# A helical minibinder against bacterial aspartate dehydrogenase

The target, a bacterial aspartate dehydrogenase or possibly one domain of it: MFGKKTVQKASYDKENQIPILKCSICNGERVAGFKNIHTGKFEEVMFIKTERDLEEFKAKYGVETIGKEY

The starting minibinder, 92 residues long: SLQRRRELQTAINKIQQIAKRAGLSQQTQRDARQLKRKARQRDYRQAMELIRRIHKQVYRAEKRDPGSEDLKEIYRQIIEAFSLADELEANQ

Here is the predicted structure of the unmutated complex.
């Protein structure tokens, strides 16, 4: 019963998107996702309730820096 | 806000420094200097266009030299700068 502790990996369109954490002013809700830098469209990926959720998102997608948007 | 503008200038300075240090193309280095000028002029729409151009060159350079610490660092600054410029433009 020896399990490995690996983070499931995923990818994103790094050529056209950047990682953004959207922070709702109205209810404090945070959503991590990817914004297309040419169109401005935001792909919601993961709701962030805790700092652990944010670290899981970063680890899954290989994201070190995430832009903040309010 | 004044703090967001200061943060933007800091990120842009780092982009300029790293583009020179990493030996990125002369066009990329010129774009970084122009980016600094446009941000000081509060022309955030043009600043974002320049960030998009620099981002494309960094993306292409990273494919040729995966794992470069300079390219990772400039990419981090690009994300920061774009997010700040986008926010500042929206609040003008």
């Amino acid at each position: 019963m020896f399990g490995k502790k690996t983070v499931q990996k995923a990818s994103y369109d790094k050529e056209n998107q950047i990682p953004i954490l959207k922070c709702s002013i109205c209810n404090g809700e945070r959503v991590a996702g990817f914004k297309n830098i040419h169109t401005g469209k935001f792909e919601e990926v993961m709701f962030i309730k805790t700092e652990r959720d944010l670290e899981e998102f970063k680890a899954k997608y290989g994201v070190e820096t995430i832009g903040k948007e309010y | 806000s004044l703090q967001r503008r200061r943060e933007l200038q800091t990120a842009i300075n780092k982009i300029q420094q790293i583009a020179k240090r990493a030996g990125l193309s002369q066009q990329t280095q010129r774009d970084a200097r122009q980016l600094k000028r446009k941000a000081r002029q509060r022309d955030y729409r043009q600043a974002m266009e320049l960030i998009r151009r620099i981002h494309k060159q960094v993306y292409r350079a990273e494919k040729r030299d995966p794992g470069s610490e300079d390219l990772k660092e400039i990419y981090r600054q690009i994300i920061e700068a774009f997010s700040l410029a986008d926010e500042l433009e929206a609040n003008q």

The site combined target strand residues Gln17 to Ile20, Lys35 and Gly67 to Glu69 with loops bearing Tyr12, Lys14 to Asn16, Ile37, His38, Glu64 to Ile66 and Tyr70. The binder faced it with helices 3 and 4. Every structure here was modelled and every effect on binding predicted from those models, with nothing measured. Each round made one swap in the reference, meaning the best design so far.

## Where helices 3 and 4 meet the target

In round 1, p.Arg76Met likely made the binder looser than the starting reference. Arg76, on binder helix 4, had formed a salt bridge with target Glu64 and rested against target Thr65. Methionine kept only the Thr65 contact, suggesting that a nonpolar chain could not replace the polar link.

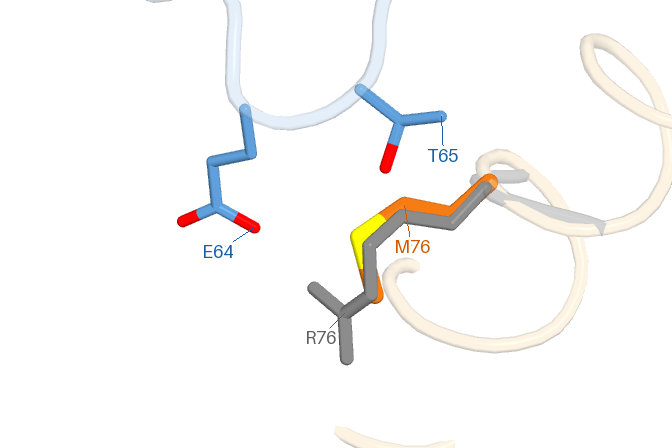
The p.Arg76Met swap, with the old side chain in gray, the new one in orange, and target Glu64 and Thr65 in blue. Each close-up shows one of several predicted models, with close polar atoms joined by dashes; the description keeps to bonds found in a majority of the models.

When p.Glu62Ala was introduced in round 2, the predicted complex was far weaker. On helix 3, Glu62 had paired with target Lys14, whereas alanine found no lasting partner. Binder Tyr75 also lost its packing against Lys14, so the salt bridge may have helped hold that flexible lysine in place.

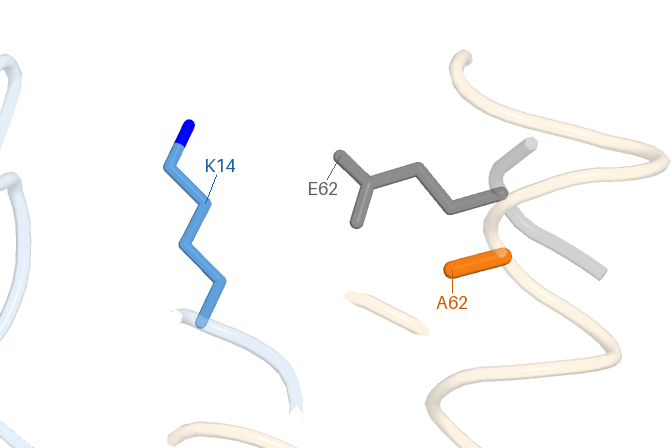
The p.Glu62Ala swap beside target Lys14.

For p.Ser83Tyr, in round 3, expected binding was far weaker than the reference's. The small serine on helix 4 had only grazed target Ile18, Ile20, Gly67 and Lys68. The variant could not be placed reliably on the target, so crowding by the bulky ring is only a plausible explanation.

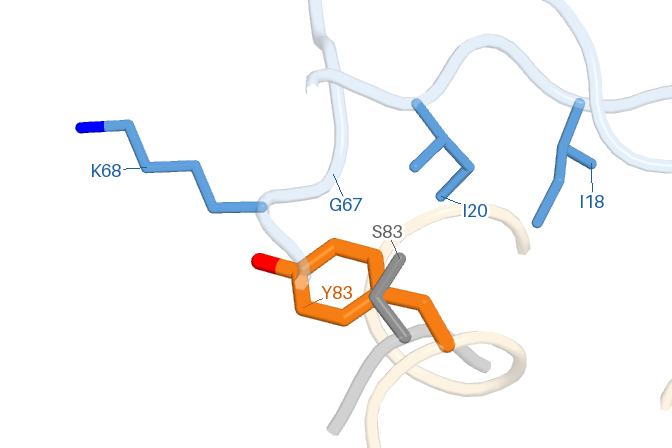
The p.Ser83Tyr swap with target Ile18, Ile20, Gly67 and Lys68.

In round 4, p.Tyr59Lys was predicted to make a much looser binder. The helix 3 tyrosine had lain against target Lys14 and Glu15, and with lysine no dependable binding arrangement emerged. Losing the flat ring or bringing a positive charge near Lys14 could have contributed.

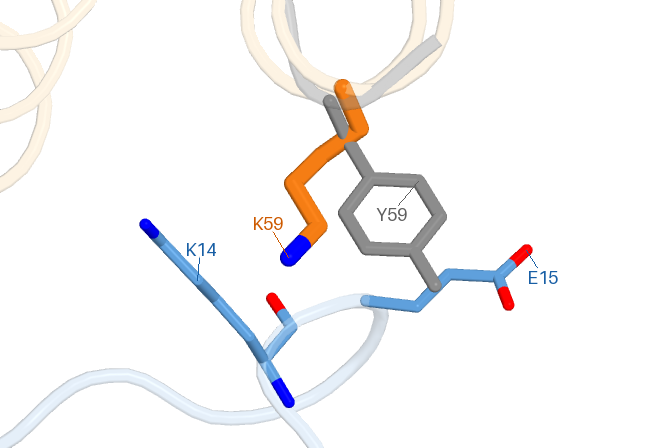
The p.Tyr59Lys variant laid onto the earlier design's pose, with target Lys14 and Glu15.

With p.Asp86Lys in round 5, the modelled complex was much weaker. Asp86, on helix 4, had formed a salt bridge with target Lys35 while sitting near the like charge of target Glu69. Lysine gained no bridge to Glu69 and merely brushed Lys35, apparently turning a useful attraction into repulsion.

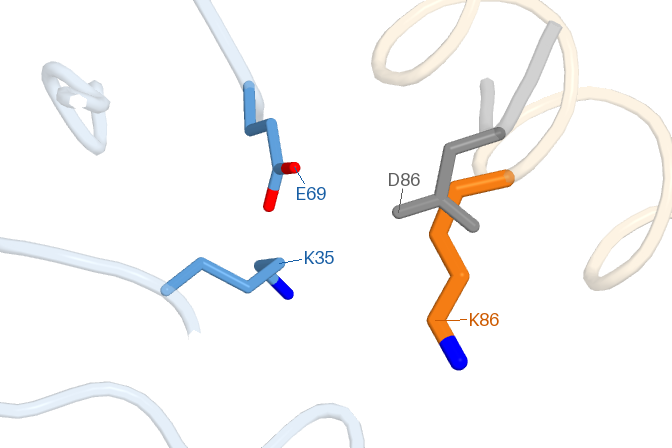
The p.Asp86Lys swap with target Lys35 and Glu69.

For p.Arg52Tyr, in round 6, binding was expected to fall below the reference's. Both side chains leaned from helix 3 onto target Ile37 and His38, but only arginine hydrogen-bonded to the Ile37 backbone. Binder Lys56 gained packing and a salt bridge with target Glu15, seemingly too little to compensate.

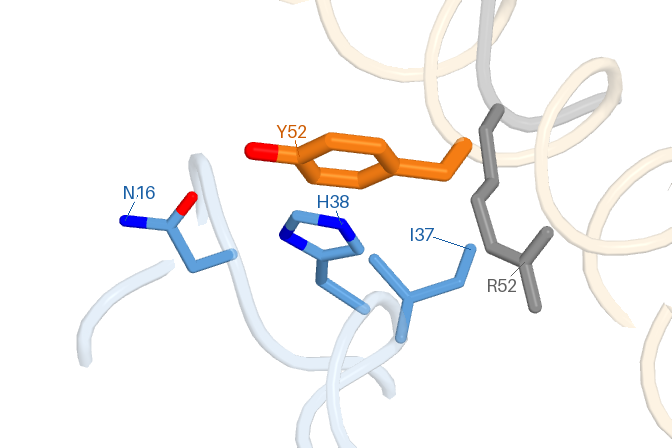
The p.Arg52Tyr swap with target Asn16, Ile37 and His38.

In round 7, p.Tyr59Ala gave a far looser binder by prediction. Alanine removed the ring that had covered target Lys14 and Glu15, and again the binder's placement was uncertain. Since alanine adds no charge, loss of the tyrosine's packing was the simplest reading of both swaps here. The starting design remained the reference.

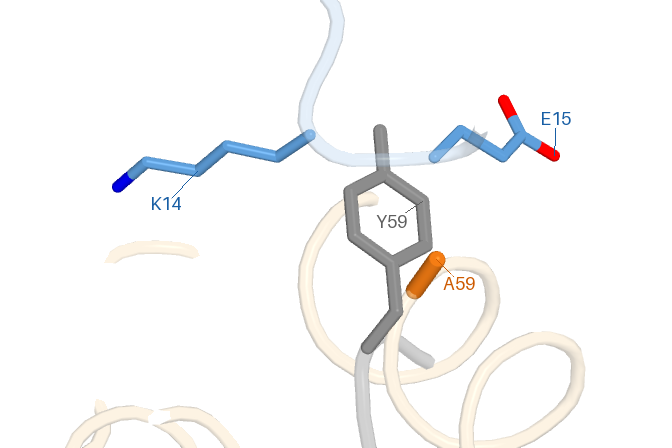
The p.Tyr59Ala swap with target Lys14 and Glu15.

## Helix 1 and the target's Ile37 loop

When p.Ile18Leu was introduced in round 8, the computed complex was tighter, and this variant became the reference. The binder's residue 18 lay on helix 1 and made no persistent target contact in either form. Binder Ile79, however, gained packing against target Ile66. Moving the side chain's branch point may have adjusted how the helices sat together, though the contacts did not establish that.

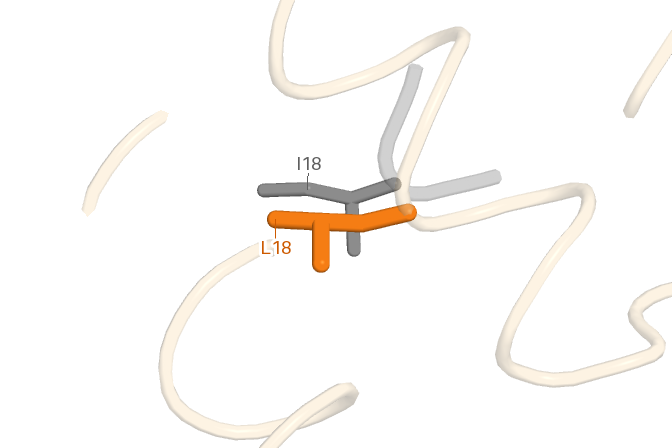
The binder's p.Ile18Leu swap, with no target residue close enough to draw.

For p.Arg52Glu, in round 9, predicted binding was far weaker than the new reference's. Glutamate gave up arginine's packing and backbone hydrogen bond at target Ile37, instead touching and hydrogen-bonding to target His38. Binder Tyr75 also picked up a hydrogen bond to target Tyr12. Arginine can donate to a backbone carbonyl and a carboxylate cannot, so, as with tyrosine, the missing Ile37 bond was a likely cost.

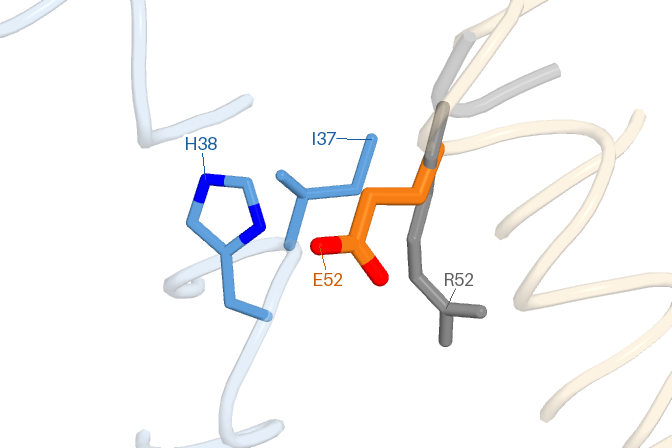
The p.Arg52Glu swap with target Ile37 and His38.

## Along helix 4

In round 10, p.Glu80Val made the binder tighter in the prediction and was carried forward. Glutamate had held no stable contact with the target, and valine only skimmed target Thr65. So light a touch explains little, although shedding a negative charge in the neighbourhood of target Glu64 may have helped.

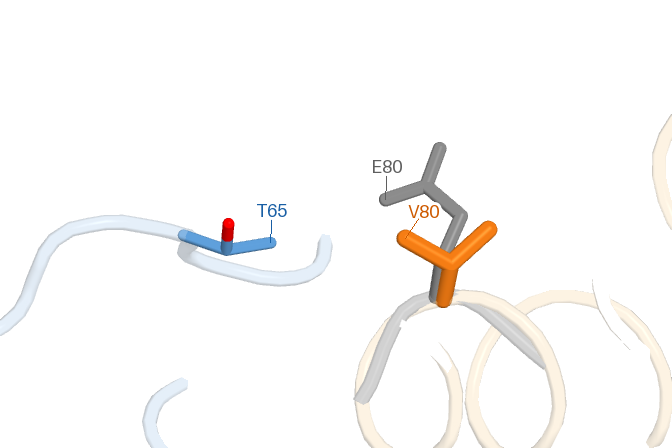
The p.Glu80Val swap beside target Thr65.

With p.Glu87Asp in round 11, the modelled complex was about as tight as before, and the swap was not kept. The shorter aspartate hydrogen-bonded to the backbone of target Tyr70, where glutamate had lacked a regular partner, and binder Ser83 settled against target Gly67. Meanwhile binder Arg52 lost packing with target His38, and binder His55 lost a hydrogen bond to the backbone of target Glu15. Gains and losses appeared to cancel.

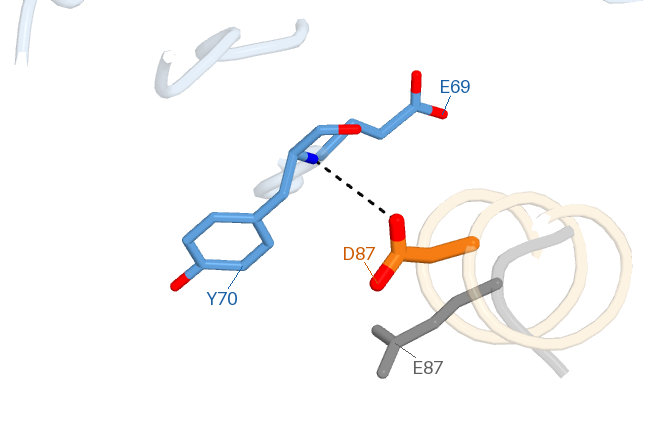
The p.Glu87Asp swap with target Glu69 and Tyr70.

For p.Phe82Tyr, in round 12, expected binding was on par with the reference's, so phenylalanine stayed. Both rings sat against target Ile18 and Ile37. The added hydroxyl bonded to the Ile37 backbone, a gain perhaps offset by binder His55 losing its bond to the target Glu15 backbone.

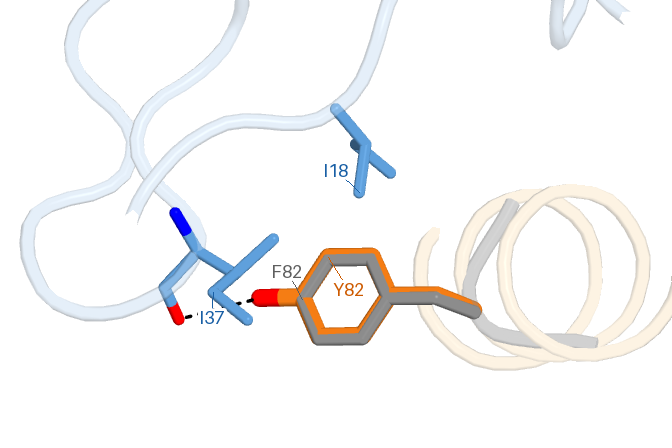
The p.Phe82Tyr swap with target Ile18 and Ile37.

In round 13, p.Phe82Ile was predicted to loosen binding greatly. Isoleucine still reached target Ile18 and Ile37, but binder Ile79 lost its contact with target Ile66. Given that tyrosine was tolerated, this patch seemed to need the size and flat shape of an aromatic ring as well as hydrophobicity.

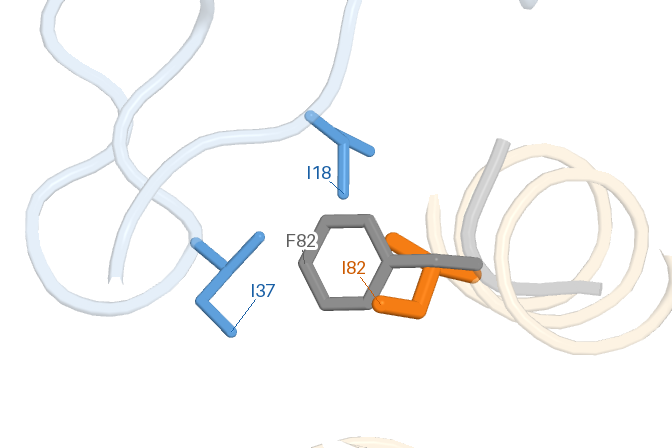
The p.Phe82Ile swap with target Ile18 and Ile37.

When p.Arg76Asn was introduced in round 14, the computed complex was tighter, and the swap joined the reference. Asparagine traded the salt bridge for hydrogen bonds to target Glu64 and Thr65 while staying packed against Thr65. Binder Tyr75 gained a hydrogen bond to the target Gln17 backbone, and binder His55 lost its bond to the target Glu15 backbone. Set beside methionine, which was tried in an earlier design, this suggested that the position valued polar bonding without requiring a charge.

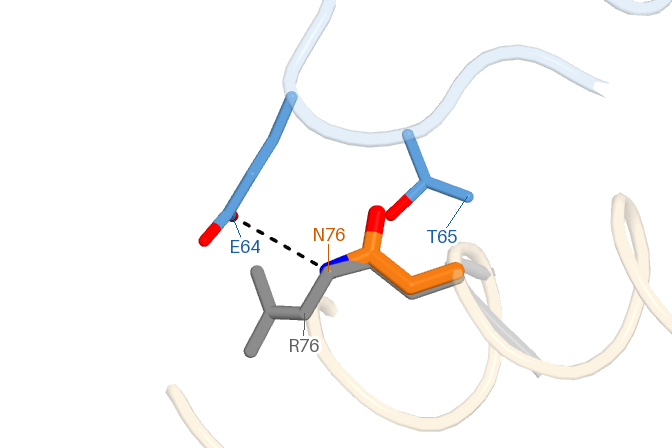
The p.Arg76Asn swap with target Glu64 and Thr65.

## The target's Lys35 to His38 stretch

For p.Arg52Glu, tried on the updated reference in round 15, expected binding was weaker, though the drop was smaller than in round 9. This time glutamate retained packing against target Ile37 while hydrogen-bonding to target His38. The bond to the Ile37 backbone was still missing, consistent with its being worth keeping.

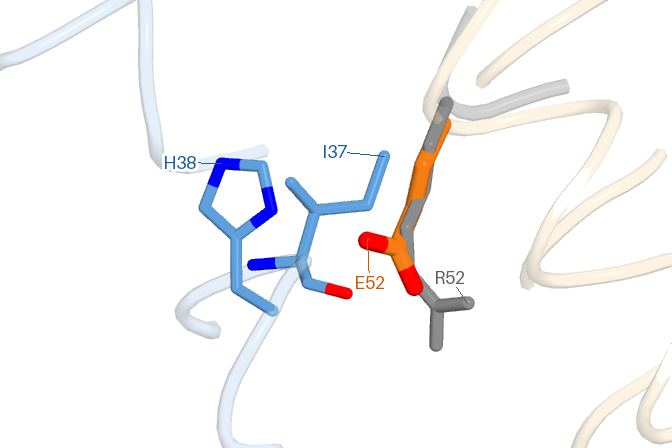
The p.Arg52Glu swap shown with target Ile37 and His38.

In round 16, p.Asp86Asn left the binder neither tighter nor looser by prediction and was not retained. The neutral amide made only glancing contact with target Lys35 and Glu69. Losing the attraction to Lys35 was plausibly balanced by relief from Glu69's repulsion, without the positive charge that lysine had brought.

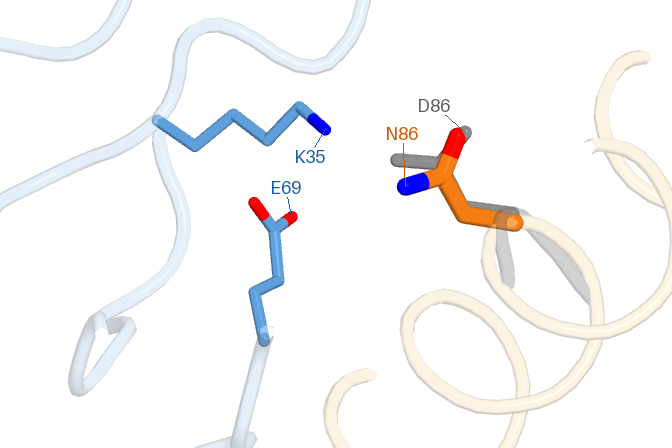
The p.Asp86Asn swap with target Lys35 and Glu69.

## The whole interface

The best design carried p.Ile18Leu + p.Arg76Asn + p.Glu80Val. It was predicted to bind far better than the starting design, and its interface was modelled with confidence.

Its sequence: SLQRRRELQTAINKIQQLAKRAGLSQQTQRDARQLKRKARQRDYRQAMELIRRIHKQVYRAEKRDPGSEDLKEIYNQIIVAFSLADELEANQ

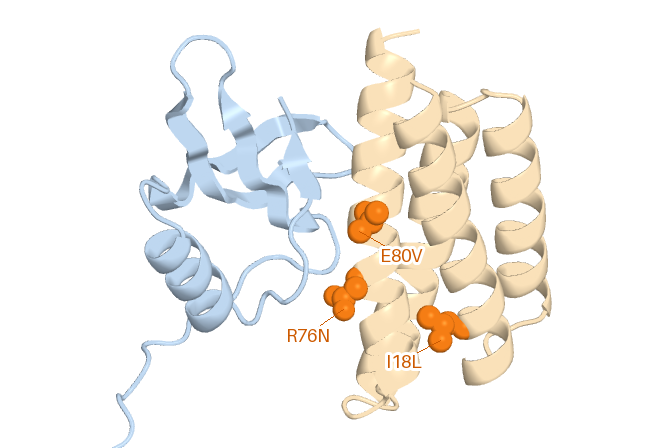
The final complex, with the target in pale blue, the binder in pale orange, and side chains that differ from the start as orange spheres.

On binder helix 3, the predictions favored Arg52 bonding to the target Ile37 backbone, the Tyr59 ring across target Lys14 and Glu15, and acidic Glu62 paired with Lys14. On helix 4, they favored a short polar side chain at 76 for target Glu64 and Thr65, an aromatic at 82 for target Ile18 and Ile37, and aspartate or asparagine at 86. Binder Leu18 and Val80 were also preferred, despite little or no direct contact.

Other binder residues completed the interface but were never swapped. His55 and Tyr75 engaged the target around Lys14, Lys72 formed a salt bridge with target Glu64, and Ile79 nestled against target Ile18, Pro19, Thr65 and Ile66.

The predictions argued against removing the binder's rings at 59 or 82, trimming 62 to alanine, or placing tyrosine or glutamate at 52, methionine at 76, a bulky ring at 83 or lysine at 86. Overall, they favored preserving the aromatic packing and helix 3's polar contacts while refining the surface facing the target's Glu64 to Ile66 loop.